# An antibody Fv against a helix and loop of L-fucose mutarotase

The surface this antibody covers on L-fucose mutarotase runs along a helix, through the loop that follows it and into a strand. It offers a mixture of acidic side chains, nonpolar patches and exposed backbone.

Target sequence: MLKGIHPALSPELLKTLAEMGHGDEIVLADAHFPAHSLHKNVIRADGISIDILLEAITPLFEFDAYVDAPLLMMKAVEGDSLDPNVETRYLNAIESAVGFTPNLTCLERFDFYTRAKQAYAVVVSGEIAKYGNIIIKKGVTPIL

Starting Fv: VH: EVTLKESGPALVKPTQTLTLTCTFSGFSLSSDKVGLGWIRQPPGKALEWLANIYWTDIKFYNPSLKNRLTISKDTSKNQVVLTMTNMDPVDTATYYCARTKFLSFAVWGQGTMVTVSS VL: DIQMTQSPSSLSASVGDRVTITCLASEDIRARLAWYQQKPGKAPKLLIYAASDLESGVPSRFSGSGSGTDYTLTISSLQPEDFATYYCQQVKNNIYTFGGGTKVEIK

In silico complex, binder last:
């Protein structure tokens, strides 16, 4: 446990966040997401919801300012529906942690999976919500 | 107790620059991790958002007015300042400052009326 | 770039009536919608945020609903203090847009 570091951040996750450069992406995956089938660098955060992970992670790095939306989520497939409260929970967690709400857009399922394969890492969470995956794009950390 | 108070000139001539100050107390932008926005309302008309500034100094502007607006903060004075250039009679309105709450504005000042006329 | 069409622009109602006010967004705003009440000469007061969440201290007769592009504010039993103008507000990409307002008057 480190002073100023949220207890949800494992040593492995802290190391990964520190290694990421400008434009690198990390996936926070719900419990349904096929992380081990899609990616070689999987970090387990079992039992921790994504809103808690967002509270923990987002104070530690900048969002990419060179894209329209540094936050990406997945659209529901045809014939299914989204629980709008999932996105609202995530945005509220981010705003509570950093004081504003970054832009967010949604990708079609195939595009989301393609994007996730290219991410720096995938974090598997205890989030049980359907379509609860979110990708975060890291920006430039200011030196002050 | 949280309070916000707008101050500035009641009368401005066309083409002049308007400077409005929001002085707040009972909270800190950085300690409470919140933003402060400006919203105006012409007499008898709807509300129009102008700009927000957050504790991180991130700023957002109404796209239709962005070339006329500058928002800044002075944390030592608990103030947020809005400037609006090239004022026109259509900019006559009550100007409010407000503290942000998740995707909304929960705490508002009383507003200050600004008239733009020759 | 998002337009908010609020309807009706005005309505007349009696104490005890059920009142419904609608906002239509030009594109999906994903429940990023708030409702405000404004009385003459006063600042707006937040009633509902995130489409359906009631602000602290707001009476339970106020409720918000909707999804996608269509959102509704309902006052289940109108009280004398509810005669006011009501505004919806969306935010997408940190750009805020208000509806044109609905004036609720005594019948």
């Amino acid at each position: 446990m480190l002073k100023g570091i949220h207890p949800a951040l494992s040593p492995e996750l802290l190391k990964t966040l520190a290694e990421m450069g400008h434009g690198d992406e990390i996936v926070l995956a719900d419990a349904h997401f096929p992380a081990h089938s899609l990616h070689k660098n999987v970090i387990r955060a079992d039992g921790i919801s994504i809103d808690i992970l967002l509270e923990a992670i987002t104070p530690l790095f900048e969002f990419d300012a060179y894209v329209d939306a540094p936050l990406l989520m997945m659209k529901a497939v045809e014939g299914d529906s989204l629980d709008p409260n999932v996105e609202t929970r995530y945005l509220n967690a981010i705003e509570s942690a950093v004081g504003f709400t970054p832009n967010l857009t949604c990708l079609e399922r195939f595009d989301f999976y393609t994007r996730a394969k290219q991410a720096y890492a995938v974090v598997v969470s205890g989030e049980i919500a359907k379509y609860g995956n979110i990708i975060i794009k890291k920006g430039v950390t200011p030196i002050l | 107790e949280v309070t916000l108070k707008e101050s500035g000139p009641a009368l401005v001539k066309p083409t002049q620059t308007l400077t409005l100050t929001c002085t707040f107390s009972g909270f800190s932008l950085s300690s409470d991790k919140v933003g402060l926005g400006w919203i105006r309302q012409p007499p008898g008309k709807a509300l129009e958002w102008l700009a927000n500034i957050y504790w991180t100094d991130i700023k957002f502007y109404n796209p239709s007015l962005k070339n006329r607006l500058t928002i800044s903060k002075d944390t030592s004075k608990n103030q947020v300042v809005l400037t609006m250039t090239n004022m026109d009679p259509v900019d006559t309105a009550t100007y409010y400052c407000a503290r942000t709450k998740f995707l909304s504005f929960a705490v508002w000042g009383q507003g200050t009326m600004v008239t733009v006329s020759s | 770039d998002i337009q908010m069409t609020q309807s009706p622009s005005s309505l007349s109602a009696s104490v005890g009536d059920r009142v419904t006010i609608t906002c239509l967004a030009s594109e999906d705003i994903r429940a990023r919608l708030a409702w405000y009440q404004q009385k003459p000469g006063k600042a707006p007061k937040l009633l509902i945020y995130a489409a359906s969440d009631l602000e602290s201290g707001v009476p339970s007769r106020f409720s918000g609903s909707g999804s996608g592009t269509d959102y509704t504010l309902t006052i289940s039993s109108l009280q004398p203090e509810d005669f006011a103008t009501y505004y919806c507000q969306q935010v997408k990409n940190n750009i805020y847009t208000f509806g044109g307002g609905t004036k609720v008057e005594i019948k």

Binder residues carry the prefix H: for the heavy chain or L: for the light chain, and residues without a prefix belong to the target. Numbering is sequential along each chain and follows no antibody scheme. All structures and binding effects here are computed, and it would take experiments to confirm them. Each candidate is built on the best design so far, called the baseline, and compared with it.

## The Phe100 region and Glu87

The first candidate carries H:T56Y in CDR-H2, where the original threonine only grazes Phe100 in the target's loop. The modelled interface deteriorates, and the starting design remains the baseline. No reliable pose emerges, so the tyrosine's contacts are unknown. An aromatic ring could in principle stack against Phe100, but this one may be too large for the space.

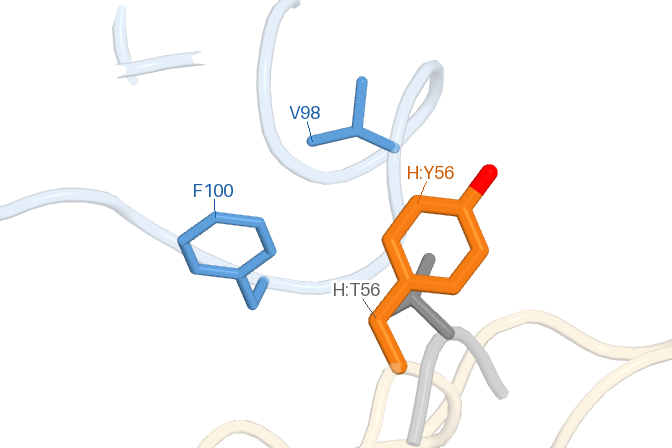
H:T56Y is shown with the old side chain in gray, the new one in orange, and target residues Val98 and Phe100 in blue. Dashes in these pictures mark polar contacts in a single prediction; the discussion ignores those that don't recur across predictions.

L:R30Y replaces a CDR-L1 arginine that lies against Glu87, near the beginning of the helix, and forms a salt bridge with it. Here the modelled interface deteriorates sharply, and the change is dropped. The candidate cannot be placed with confidence. Tyrosine has no positive charge to offer the glutamate, which makes the missing salt bridge a likely cause.

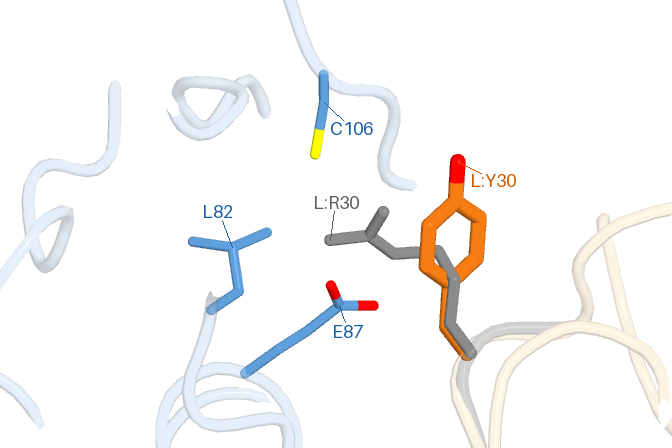
L:R30Y is overlaid on the baseline pose beside target residues Leu82, Glu87 and Cys106.

Back in CDR-H2, H:W55F alters a tryptophan that rests on Val98 at the end of the helix and hydrogen-bonds to its backbone. The modelled interface is essentially unchanged, so the baseline keeps tryptophan. Phenylalanine lacks the indole NH and loses the hydrogen bond, but it touches Gly99 as well as Val98. Either the new packing compensates or the bond contributes little.

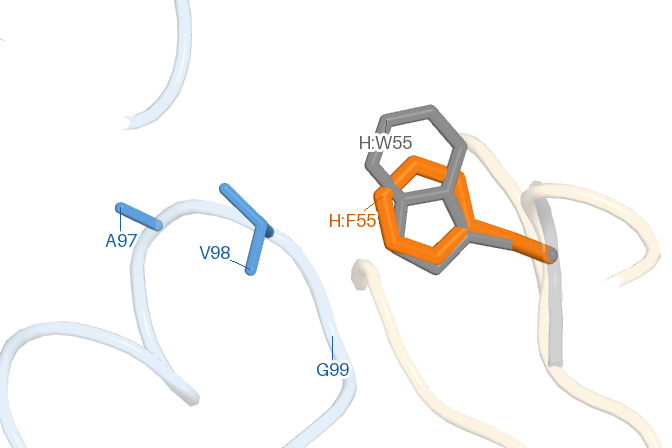
H:W55F appears with target residues Ala97, Val98 and Gly99.

H:T56W/L:R30N changes both the threonine that brushes Phe100 and the arginine paired with Glu87. The result is a large deterioration of the modelled interface, and neither change is kept. With no dependable pose, there are no new contacts to inspect. Excess bulk in CDR-H2 and lost charge in CDR-L1 would each fit the earlier candidates, but this pair cannot separate them.

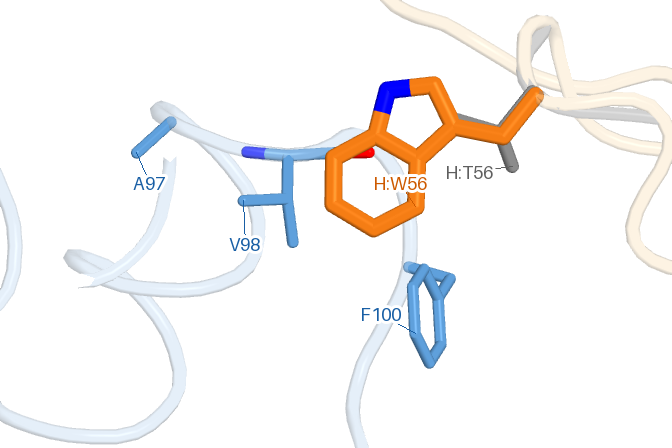
H:T56W is overlaid on the baseline pose near target residues Ala97, Val98 and Phe100.

With H:T56V, the same threonine at the edge of Phe100 trades its hydroxyl for a methyl group. The modelled interface improves, and this candidate becomes the baseline. Valine packs against Phe100. Elsewhere, L:Asn93 gains a hydrogen bond to the backbone of Leu104, while H:Leu103 loses contact with Thr101. Valine has nearly the shape of threonine, so it probably gives the ring a more nonpolar neighbor without the bulk of tyrosine or tryptophan.

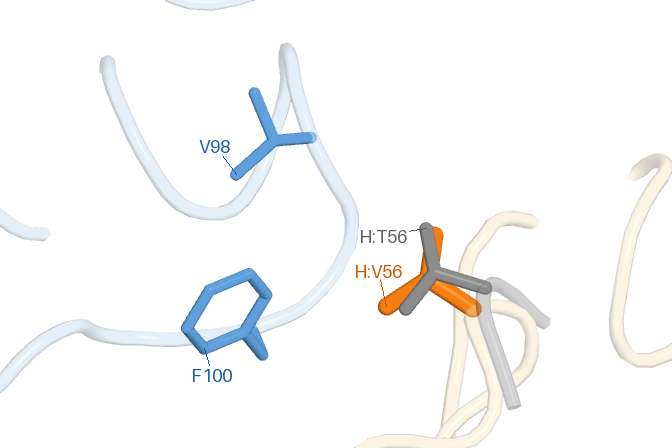
H:T56V is drawn next to target residues Val98 and Phe100.

## The helix face and the adjoining loop

H:F102M changes a CDR-H3 phenylalanine that lies across Thr88, Leu91, Asn92 and Glu95, residues whose spacing puts them on one face of the helix. The modelled interface deteriorates markedly, and phenylalanine stays. The candidate's pose is uncertain. Methionine is also hydrophobic, but its flexible chain may be a poor substitute for a broad, rigid ring.

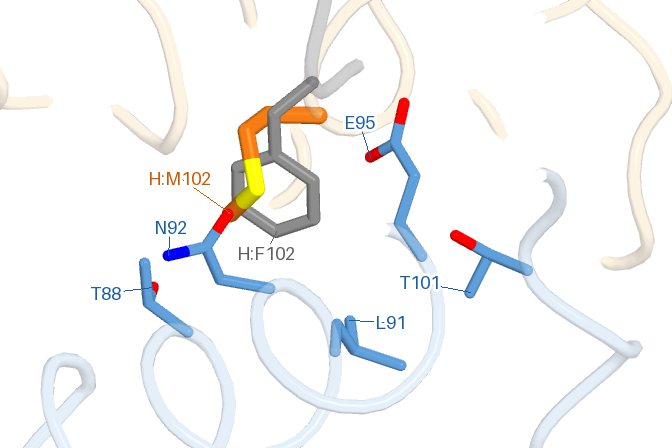
H:F102M is shown among target residues Thr88, Leu91, Asn92, Glu95 and Thr101.

The next candidate is H:K33I/L:N94H. In the baseline, H:Lys33 of CDR-H1 hydrogen-bonds to the backbone of Ala97, and L:Asn94 of CDR-L3 bonds to Asn103 and the backbone of Thr101. Together the changes make the modelled interface deteriorate severely, so both are discarded. No trustworthy pose is available. An isoleucine side chain cannot form hydrogen bonds, and histidine positions its polar atoms differently from asparagine, so either change could be responsible.

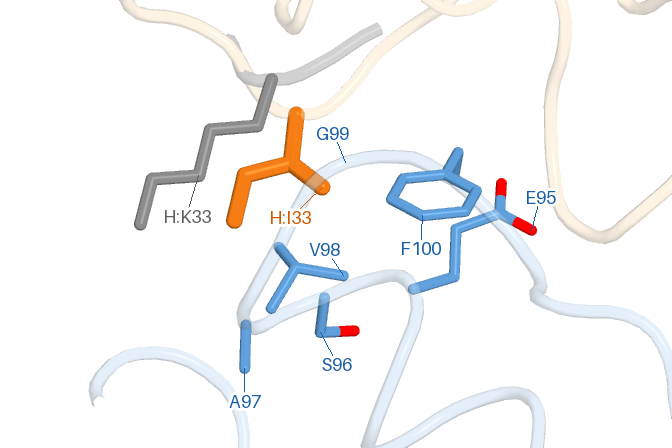
H:K33I is overlaid on the baseline pose along target residues Glu95 through Phe100.

H:S104A removes the hydroxyl from a CDR-H3 serine that has no lasting contact with the target. The modelled interface holds about level, and the baseline is retained. Alanine makes no persistent contact either, which suggests that the hydroxyl matters little to this interface.

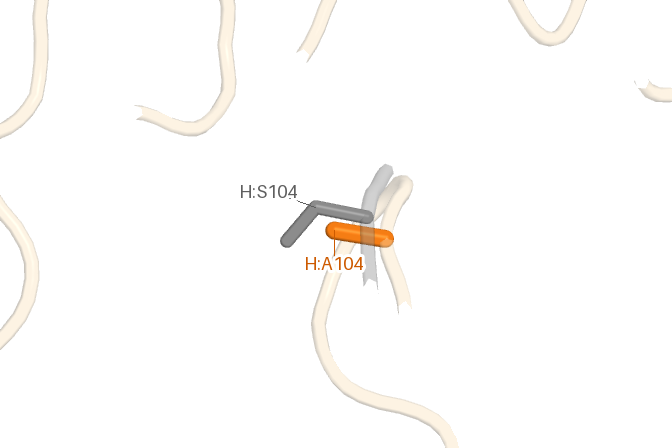
H:S104A is shown with no target residue near enough to draw.

H:F102I puts a branched aliphatic side chain in place of the ring covering Thr88, Leu91, Asn92 and Glu95. The modelled interface deteriorates steeply, and the change is set aside. Like the methionine candidate, this one has no well-defined pose. Hydrophobicity alone seems insufficient here, and size or flatness probably matters too.

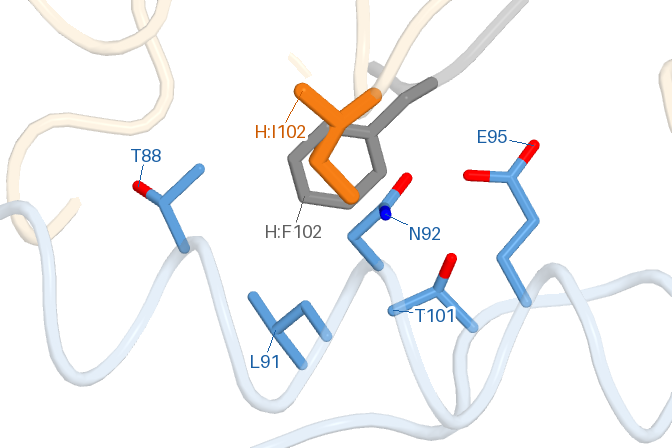
H:F102I appears with target residues Thr88, Leu91, Asn92, Glu95 and Thr101.

## Along the helix from Pro84 to Glu95

In CDR-L1, L:A31L enlarges an alanine that only just reaches Pro84 and Thr88. The modelled interface improves, and leucine joins H:Val56 in the baseline. The longer side chain settles against Pro84 and Asn85 at the beginning of the helix. It likely covers surface that a methyl group leaves exposed, including part of the nonpolar proline ring.

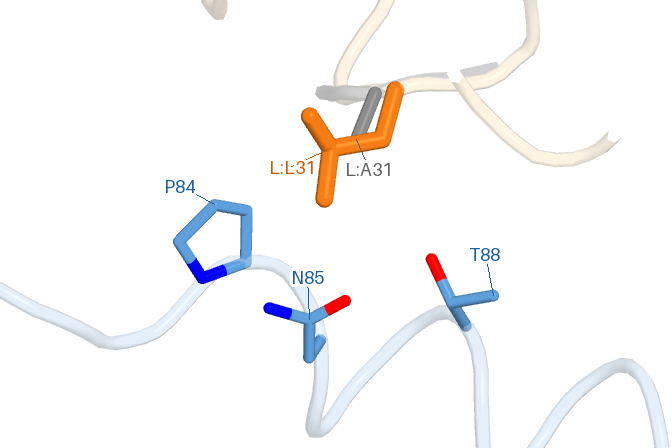
L:A31L is drawn beside target residues Pro84, Asn85 and Thr88.

H:F102K introduces a positive charge where phenylalanine contacts Thr88, Leu91, Asn92 and the acidic Glu95. The modelled interface deteriorates greatly, leaving the baseline as it is. The lysine hydrogen-bonds to Glu95 through its own backbone, but it forms no salt bridge and the ring's packing is gone. H:Leu103 now touches Thr101 and L:Arg32 touches Leu91, apparently too little to make up for the uncovered helix face.

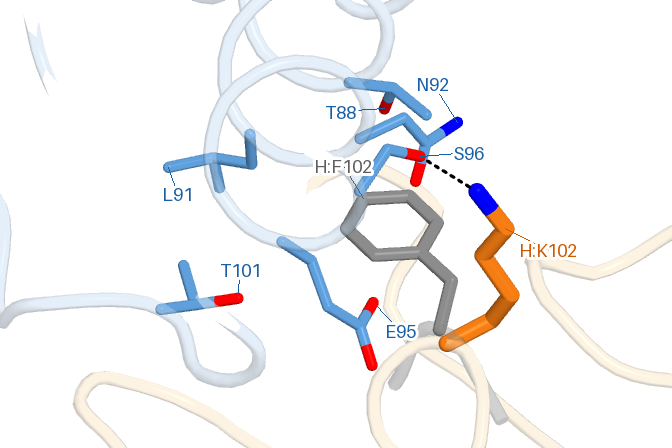
H:F102K is shown with target residues Thr88, Leu91, Asn92, Glu95, Ser96 and Thr101.

H:W55G/L:R32Y removes the tryptophan that packs against and bonds to Val98, and replaces a CDR-L1 arginine that forms a salt bridge with Glu87. The modelled interface comes out much the same, and neither change is adopted. Glycine has no stable contact, while tyrosine hydrogen-bonds to Glu87 and lies against both it and Leu91. H:Lys33 gains packing with Ala97 and Gly99, H:Leu103 meets Thr101, and L:Leu31 loses Asn85. Gains and losses may cancel, though the effect of each change alone is unknown.

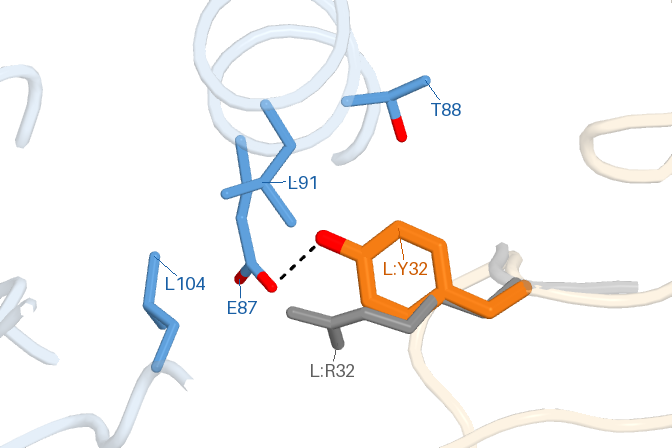
L:R32Y appears beside target residues Glu87, Thr88, Leu91 and Leu104.

H:F102I comes up again, now on the baseline containing L:Leu31, with phenylalanine still spanning Thr88, Leu91, Asn92 and Glu95. Once more the modelled interface deteriorates sharply, and the ring is retained. The pose is again unresolved. The added packing in CDR-L1 does not appear to reduce the design's reliance on this phenylalanine.

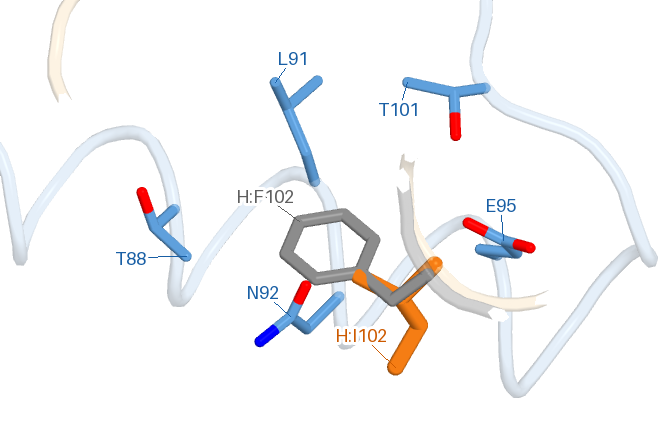
H:F102I is drawn among target residues Thr88, Leu91, Asn92, Glu95 and Thr101.

L:R32K exchanges one basic residue for another at a position that is salt-bridged to Glu87. The modelled interface improves, and lysine is carried forward. It makes the same salt bridge, so the contacts do not explain the gain. Its smaller charged group may simply fit more easily near L:Arg30, which shares that glutamate.

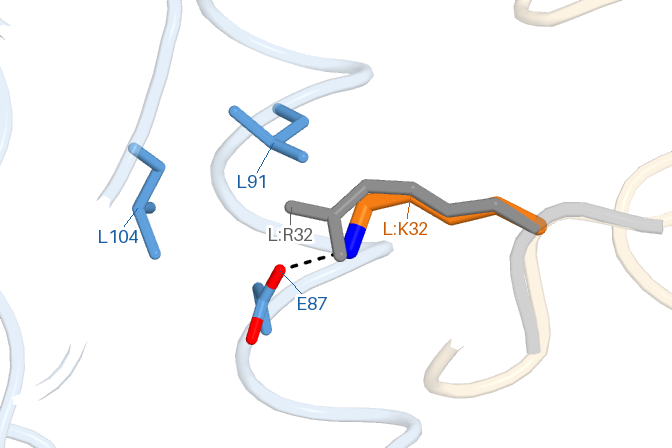
L:R32K is shown near target residues Glu87, Leu91 and Leu104.

## From Val98 to Asn103

H:W55S/L:V91A shrinks the tryptophan that contacts Val98 and its backbone, along with a CDR-L3 valine that has no sustained target contact. With this pair the modelled interface improves, and both changes enter the baseline. Neither new residue engages the target consistently, but H:Lys33 now packs against Ala97 and Gly99, and H:Phe60 reaches Phe100. Removing bulk may let these neighbors settle closer, and the same H:Lys33 contacts appear in the candidate containing H:W55G. Still, the gain cannot be assigned to either change alone.

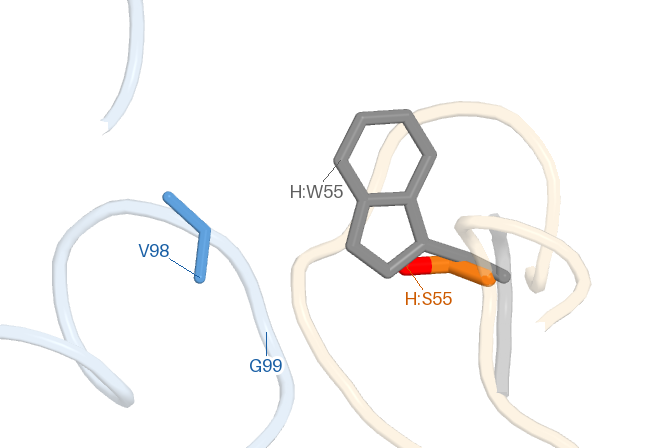
H:W55S is drawn with target residues Val98 and Gly99.

L:N94Y replaces the asparagine that hydrogen-bonds to Asn103 and the backbone of Thr101. The modelled interface deteriorates strongly, and asparagine stays. Tyrosine keeps the backbone bond, adds a bond to the Thr101 side chain and lies against Phe100 and Thr101, but the link to Asn103 disappears. H:Lys33 also loses its bond to Ala97 and its contact with Gly99, and H:Leu103 parts from Thr101. The larger residue probably gains its local contacts at the expense of the wider fit.

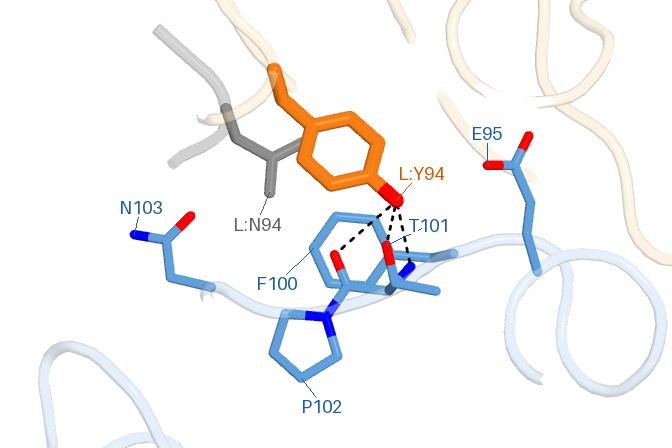
L:N94Y appears with target residues Glu95, Phe100, Thr101, Pro102 and Asn103.

## The interface as a whole

The best design overall carries H:W55S/H:T56V/L:A31L/L:R32K/L:V91A. Its modelled interface is greatly improved over that of the starting Fv and is predicted with confidence.

Final Fv: VH: EVTLKESGPALVKPTQTLTLTCTFSGFSLSSDKVGLGWIRQPPGKALEWLANIYSVDIKFYNPSLKNRLTISKDTSKNQVVLTMTNMDPVDTATYYCARTKFLSFAVWGQGTMVTVSS VL: DIQMTQSPSSLSASVGDRVTITCLASEDIRLKLAWYQQKPGKAPKLLIYAASDLESGVPSRFSGSGSGTDYTLTISSLQPEDFATYYCQQAKNNIYTFGGGTKVEIK

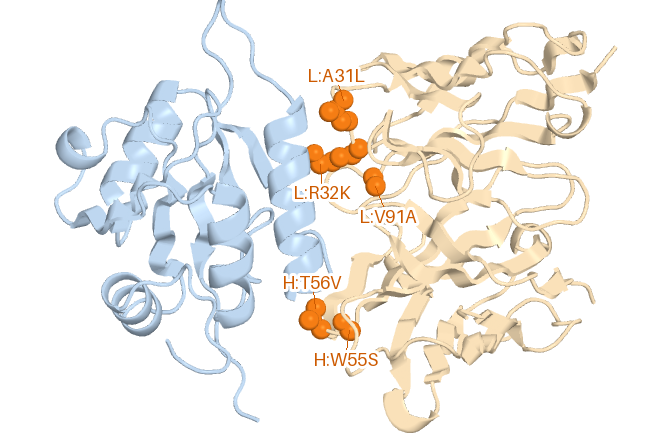
The whole final complex is shown with the target in pale blue, the binder in pale orange and the side chains that differ from the start as orange spheres.

Along the helix, the predictions favor phenylalanine at H:102 to cover Thr88, Leu91, Asn92 and Glu95. They also favor positive charge facing Glu87, supplied by L:Arg30 and L:Lys32, with the hydrophobic L:Leu31 between them reaching Pro84 and Asn85. In the final model, L:Arg30 also touches Cys106 and bonds to the backbone of Leu104 in the strand.

Around the loop, the predictions favor a largely nonpolar cradle for Phe100, made of H:Tyr54, H:Val56, H:Ile58 and H:Phe60. Polar side chains hold the nearby backbone: H:Lys33 at Ala97, and the compact L:Asn94 at Thr101, with a further bond to Asn103. H:Leu103 and L:Asn93 add packing against Thr101 and Asn103, respectively. Small residues at H:55 and L:91 are favored as a pair.

The changes to avoid, on these predictions, are replacing the ring at H:102 with an aliphatic or charged chain, removing the charge at L:30, and placing a bulky aromatic residue at H:56 or L:94.